Student: Which surface of the target, a STAS domain-containing protein from Paraconexibacter antarcticus, does this 63-residue minibinder cover?

The target sequence is: MRPGEFRTDLEKFDARTHVLRCFGELDITSMLMCRQAVMQVTAPCLVLDLRELSFLDSSGIAVLLIAQRRHRGGRLATCVSPGGRVARILALAGLEPALGVSPSIAGALAALSPADGTPHPADLDLPPA

The starting binder is: MPSLQEQARERNRRMLERATPTTGEELIRVARASGLSEEQIAVLVPILLAGAAHTWRKLAAEQ

Modelled complex:
């Protein structure tokens, strides 16, 4: 695998919660792929697992915010490696509360609010690549 | 006639130049809709610019 090649993996943890794992670099060249993966989530709750993400910039942050709007009301949690670049970028931008940041999947799952149904509609689009 | 590598690098450079202003506008719009403060939004702009520079260096290294 080339360093920095972006990919995702979607796990249907249970009927109400999906886990979307992101790998590689999330930037202007990969943001649309990531957005497409987010839009395919059908569960009301989502955990974004970013522990294997090696790079994140504001292009990627826009996708994370779209995910947050789709899973608002405490229905999004985000797992990052403590002390890593992604964790530092999210802290610098002040996004830890909005994204429900946790150092582990178990912590992220525990932080989710109960929910049924489907994700909220996304009101915002990203530009094409 | 430029080589295939040179053509690919030039296409990638043009794509980045065209995408960054539009991405900045979309980022600000998404951030406001998500309830971020103007102080938080102001932090996102330099992160976007640094990210574009990183991506450009990555694409150039594929020469």
């Amino acid at each position: 695998m080339r360093p920095g090649e972006f990919r995702t993996d979607l796990e249907k943890f249970d009927a109400r919660t999906h886990v979307l794992r992101c790998f590689g670099e999330l930037d202007i060249t990969s943001m649309l792929m990531c957005r497409q993966a987010v839009m395919q989530v059908t569960a009301p709750c989502l955990v974004l697992d970013l522990r294997e993400l090696s790079f994140l910039d504001s292009s990627g942050i826009a996708v994370l915010l779209i995910a947050q709007r789709r899973h608002r009301g405490g229905r999004l949690a985000t797992c990052v490696s403590p002390g890593g670049r992604v964790a530092r970028i999210l802290a610098l931008a002040g996004l830890e509360p909005a994204l429900g940041v946790s150092p582990s999947i178990a912590g992220a799952l525990a932080a989710l609010s109960p929910a049924d149904g489907t994700p909220h509609p996304a009101d915002l689009d990203l530009p094409p690549a | 006639m430029p080589s295939l590598q040179e053509q690919a690098r030039e296409r990638n450079r043009r794509m980045l130049e065209r995408a960054t202003p539009t991405t900045g506008e979309e980022l600000i719009r998404v951030a406001r809709a998500s309830g971020l403060s103007e102080e938080q939004i102001a932090v996102l702009v330099p992160i976007l610019l640094a990210g574009a520079a990183h991506t450009w260096r990555k694409l150039a290294a594929e020469q």

Tutor: Its two helices cover a largely hydrophobic patch that includes the target's I61, L65, I66 and L92, with acidic E25 and D27 at one edge. All structures and outcomes here are computed, not measured. Each trial makes changes to the parent sequence, meaning the best binder so far.

Student: Does L36I sacrifice predicted binding strength?

Tutor: Yes, a great deal is predicted to be lost. L36, in the loop between the binder's helices, rests against the target's L65 and L95. With isoleucine no reliable bound arrangement emerges, so we can only suspect that branching next to the backbone suits this loop poorly.

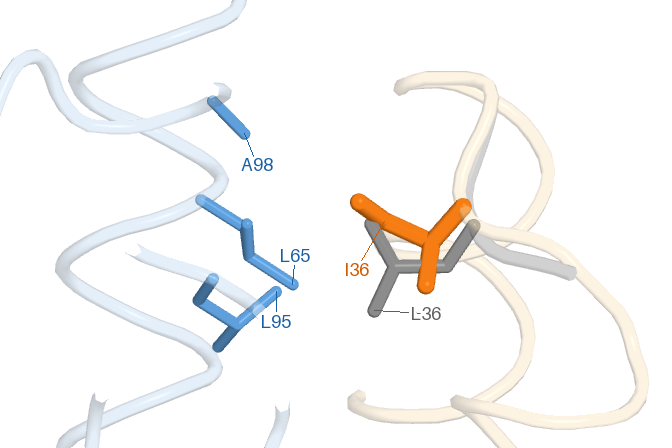
L36I near target L65 and L95, with the old side chain gray, the new one orange and target residues blue. Throughout, dashed lines are the polar contacts of just the one model drawn; the text counts only contacts that most of the models share.

Student: Is the E26L+W56L variant expected to bind less well than the parent sequence?

Tutor: No, better binding is predicted, and both changes are kept. In the first helix, E26 has no lasting contact, whereas leucine meets the target's L126. Position 56, in the second helix, makes no consistent contact either way, and some packing on target I28 and L124 disappears. The new hydrophobic contact may help, but the two changes cannot be separated.

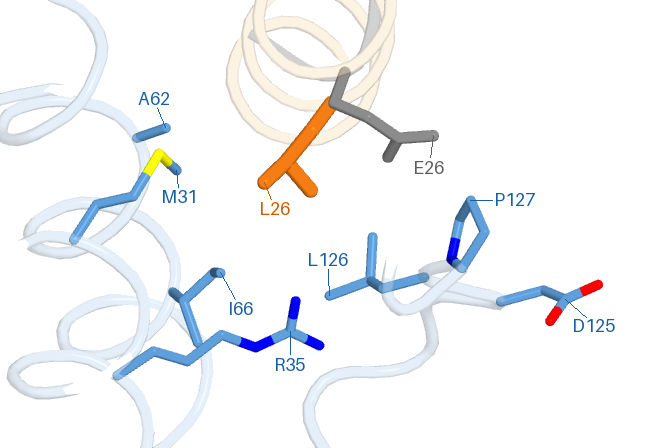
E26L with target I66, L126 and their neighbours.

Student: Is modelled binding preserved, improved or reduced following H54R?

Tutor: Greatly reduced, by prediction. H54, in the second helix, hydrogen-bonds to target E25 and lies against F55. Arginine keeps the F55 contact and forms a salt bridge with E25, but brings its positive charge near target R85. Repulsion may offset the salt bridge in this setting.

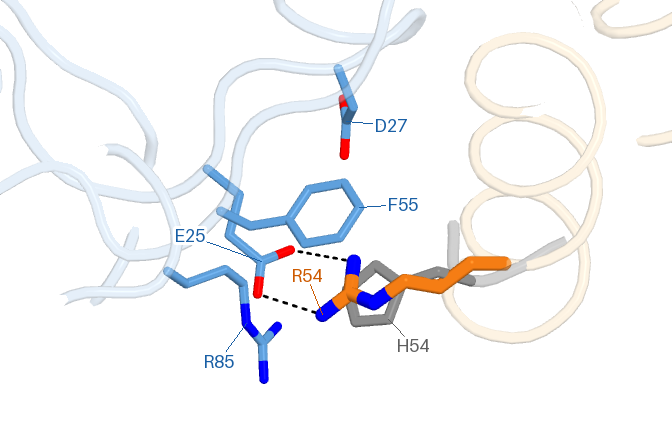
H54R among target E25, D27, F55 and R85.

Student: True or false: P46G is predicted to make the binder weaker.

Tutor: False, it is predicted to become stronger, and G46 stays. Neither residue has a stable target contact. Elsewhere, binder T22, L26 and L44 gain packing on target P127, I66 and A93, respectively, while binder L36 leaves L65. Proline strains a helix, so removing it may let the second helix settle differently.

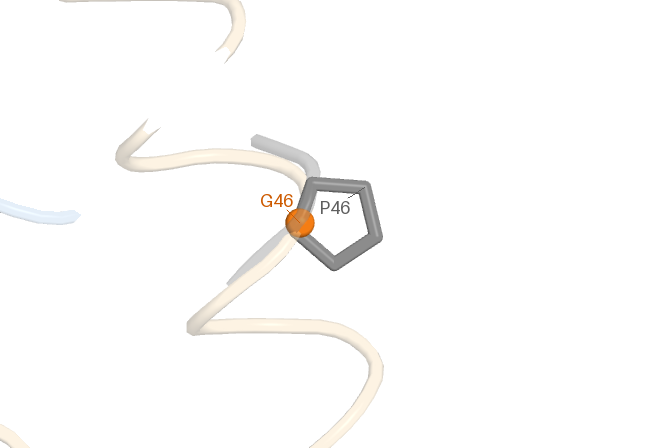
P46G, with no target residue near enough to draw.

Student: Tell me whether L36I gains or loses computed affinity in this new parent sequence.

Tutor: It loses much of its predicted affinity again. Isoleucine touches target L95 just as leucine does, but binder Q40 loses its hydrogen bond to the backbone of target G94. Both trials suggest that the loop depends on leucine's shape as well as its hydrophobicity.

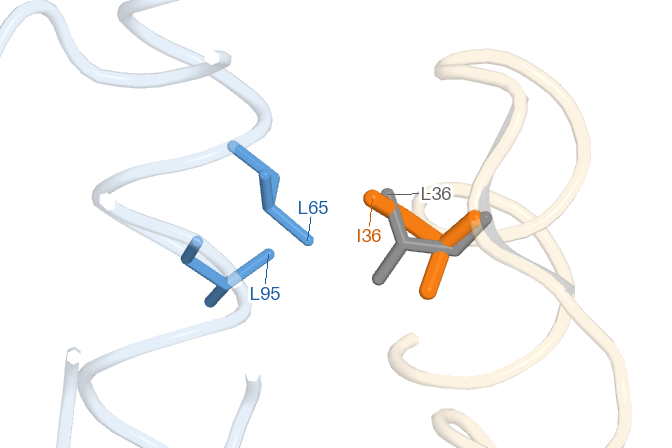
L36I beside target L65 and L95.

Student: After H54R+K58R, is the binder expected to attach better than before?

Tutor: Yes, it attaches better in the model, and both arginines are carried forward. R54 keeps histidine's packing on target F55 and adds a salt bridge to E25, still close to R85. Further along the helix, R58 retains lysine's salt bridges to target E25 and D27 and adds a hydrogen bond to T29.

Student: Why the difference from H54R alone?

Tutor: Arginine at 58 offers more hydrogen-bond donors than lysine, which may strengthen the network around the acidic edge. But the parent sequence has also gained G46 since then, so the credit cannot go to one change.

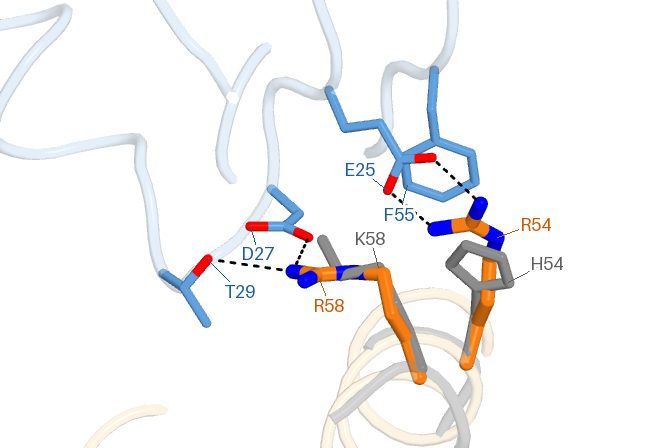
H54R+K58R facing target E25, D27, T29 and F55.

Student: Does R18A+R58K cost modelled binding strength?

Tutor: Yes, predicted strength falls. Position 18, in the first helix, has no regular target contact before or after. Lysine at 58 keeps the salt bridge to target E25 but loses D27 and T29, and binder R29 loses a hydrogen bond to the target's D125 backbone. That fits a preference for R58, although R18A may contribute.

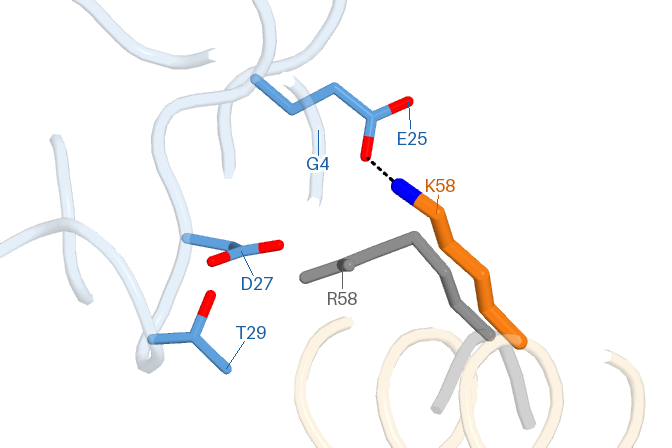
R58K near target E25, D27 and T29.

Student: Would the L27Y variant be predicted to bind less well than the parent sequence?

Tutor: Yes, far weaker binding is expected. Binder L27, in the first helix, sits against the target's small S58 and A62. With tyrosine the model finds no convincing complex, perhaps because the ring has too little room.

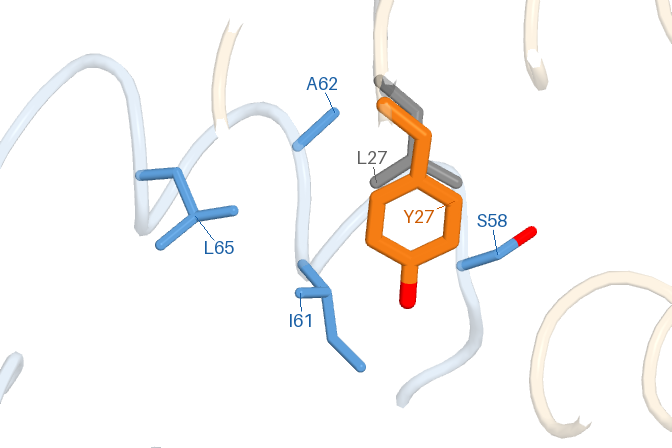
L27Y by target S58, I61, A62 and L65.

Student: Is computed binding preserved, improved or reduced by A33E+I47V?

Tutor: Sharply reduced, in the prediction. Glutamate at 33, in the first helix, keeps alanine's packing and backbone hydrogen bond with target R69 and adds a salt bridge to it. In the second helix, I47 touches target D57, S58, I89 and L92, and the shorter valine no longer reaches L92. The R29 bond to target D125 also goes. Lost hydrophobic packing may outweigh the new charge pair, but neither change is tested alone.

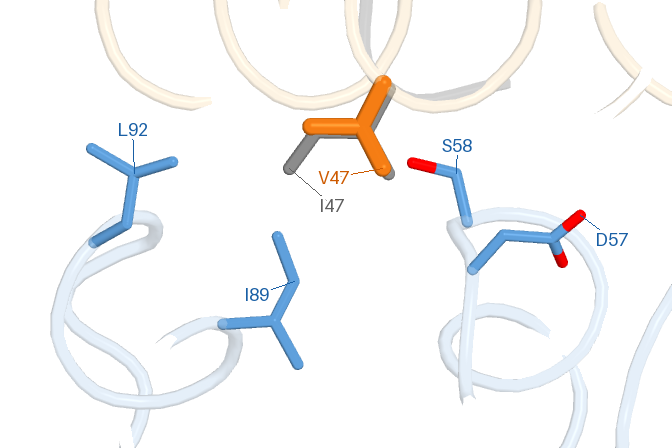
I47V against target D57, S58, I89 and L92.

Student: True or false: L26V+S34T is expected to weaken the binder.

Tutor: True, it is modelled as weaker. Valine at 26 trades target I66 for L126 and P127. Binder S34 only grazes target L65, Q68 and R69, while threonine presses on L65. Nearby contacts shuffle, with binder L27 leaving target S58 and binder V30 leaving A62. Both new residues branch beside the backbone and might unsettle the first helix.

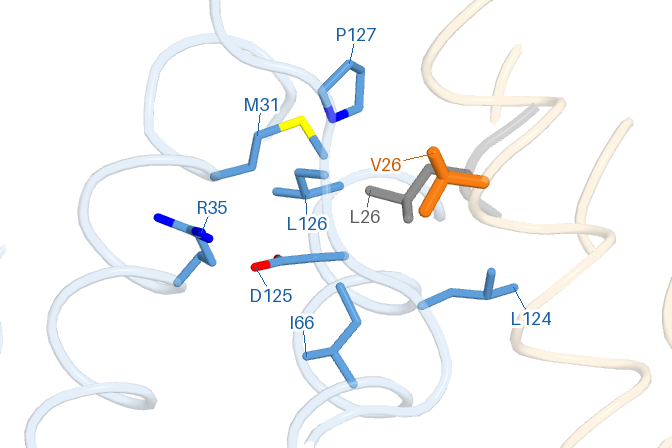
L26V with target I66, L126, P127 and surrounding residues.

Student: Tell me whether V43I gains or loses modelled affinity.

Tutor: Neither; predicted affinity is about the same, and the parent sequence keeps valine. In the second helix, isoleucine retains valine's contact with target L92 and adds A93, while binder V30 picks up target R69. The extra carbon seems to fit without bringing a clear benefit.

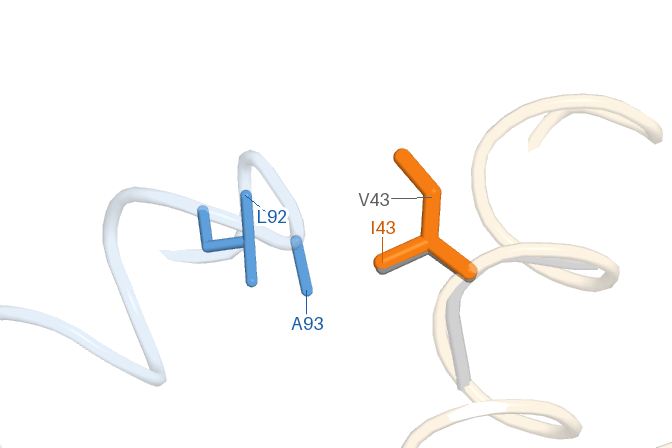
V43I next to target L92 and A93.

Student: Is the binder expected to attach better after S34Y?

Tutor: No, it is predicted to attach much less well. Serine just brushes target L65, Q68 and R69, and tyrosine leaves no dependable binding arrangement. A light contact need not mean there is space for a large ring.

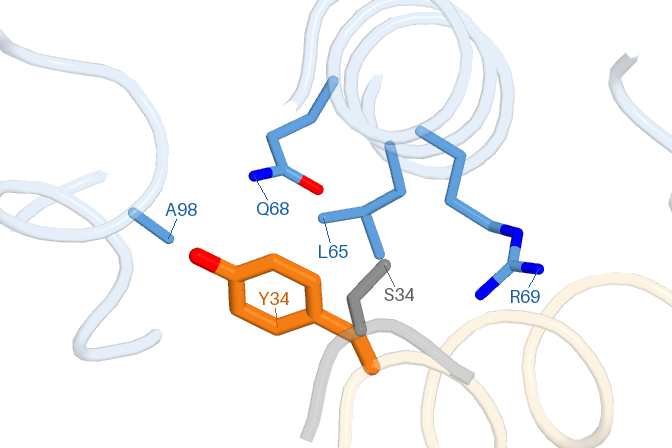
S34Y near target L65, Q68 and R69.

Student: Does L44F+I47L give up predicted binding strength?

Tutor: Yes, the computed loss is large. Phenylalanine at 44, in the second helix, keeps the backbone hydrogen bond to target S58 and the I61 contact, but packs against S58 instead of A93. Leucine at 47 retains only target I89, losing D57, S58 and L92. Binder A19 and T23 also lose their contacts, despite some new packing elsewhere. Both variants with a replacement at 47 lose L92, which suggests that isoleucine fits best, though F44 may share the blame.

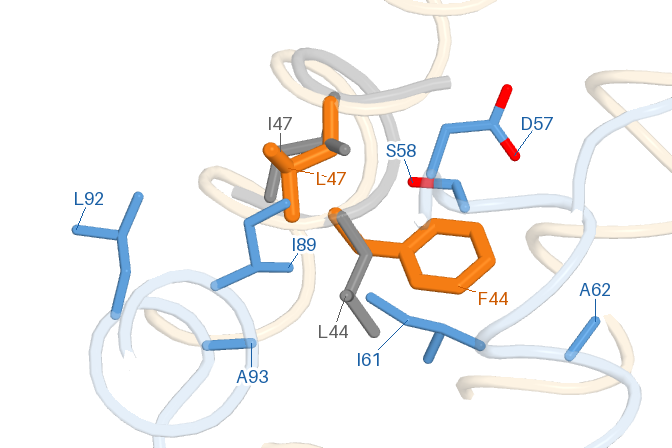
L44F+I47L among target S58, I61, I89, L92 and A93.

Student: Is weaker binding expected from L27F+R58S?

Tutor: Yes, far weaker binding is predicted, with no trustworthy complex to inspect. Phenylalanine puts another ring where leucine meets target S58 and A62, and serine cannot supply arginine's salt bridges to target E25 and D27. Either could be responsible.

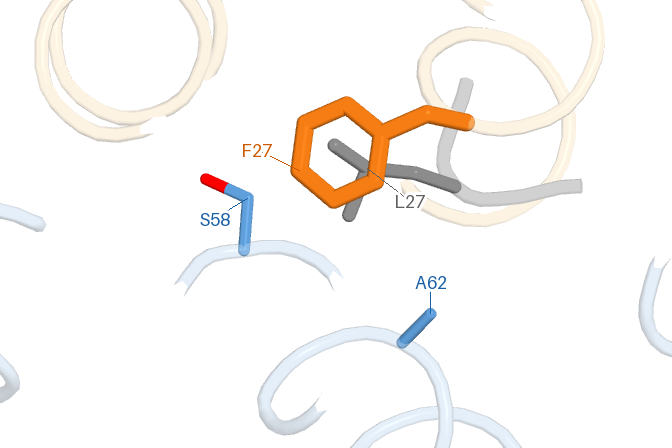
L27F beside target S58 and A62.

Student: Is computed binding preserved, improved or reduced following L26E+R54H?

Tutor: Reduced, the model predicts. Glutamate at 26 swaps packing on target I66 for a salt bridge to R35. Histidine at 54 keeps target F55 and avoids the like charge of R85, but its link to E25 becomes a hydrogen bond instead of a salt bridge. Binder R29 also releases target D125. In this parent sequence, L26 and R54 appear to be the better pair.

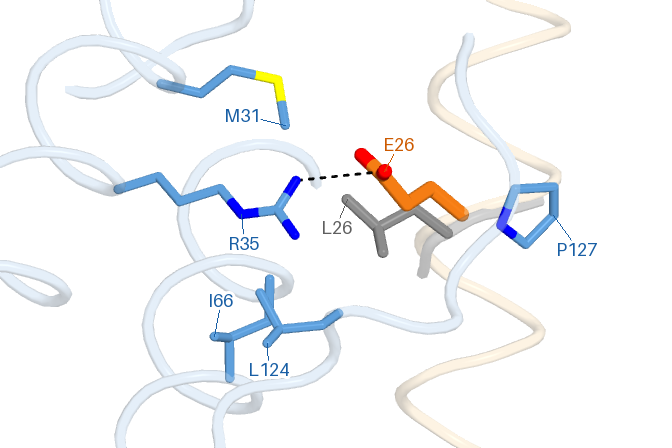
L26E near target M31, R35 and I66.

Student: True or false: T55Q is expected to make the binder weaker.

Tutor: True, it is predicted to be much weaker. T55, in the second helix, both hydrogen-bonds to target D27 and packs against it. Glutamine keeps only the hydrogen bond, while binder L48 loses target S59 and binder R29 loses D125. Compact threonine probably allows a closer fit.

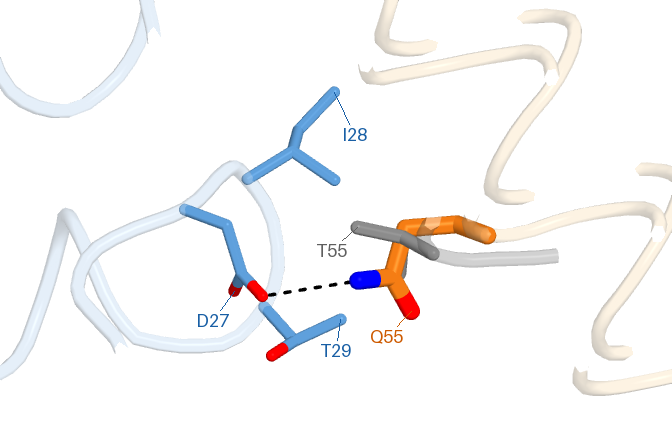
T55Q with target D27, I28 and T29.

Student: Which design is best overall, and what does this target want?

Tutor: The best carries E26L+P46G+H54R+W56L+K58R. It is predicted to bind far better than the starting design, with a confidently modelled interface.

Its sequence is: MPSLQEQARERNRRMLERATPTTGELLIRVARASGLSEEQIAVLVGILLAGAARTLRRLAAEQ

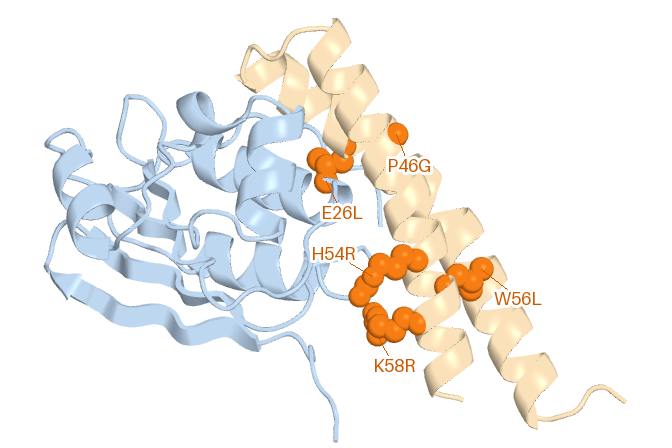
The final complex, with the target pale blue, the binder pale orange and the changed side chains as orange spheres.

Tutor: The predictions favor closely fitted aliphatic side chains over the hydrophobic patch: binder L26 on target I66, L27 on S58 and A62, L36 on L95, L44 on I61 and A93, and I47 on I89 and L92. Binder position 43 accepts valine or isoleucine, and glycine is preferred to proline at 46. At the target's acidic E25 and D27, they favor compact T55 and arginines at 54 and 58 together, though the evidence for positions 26, 44, 47, 54 and 58 rests largely on paired changes. They argue against aromatic rings at 27 and 34, isoleucine at 36, glutamine at 55, and giving up close packing in exchange for a salt bridge.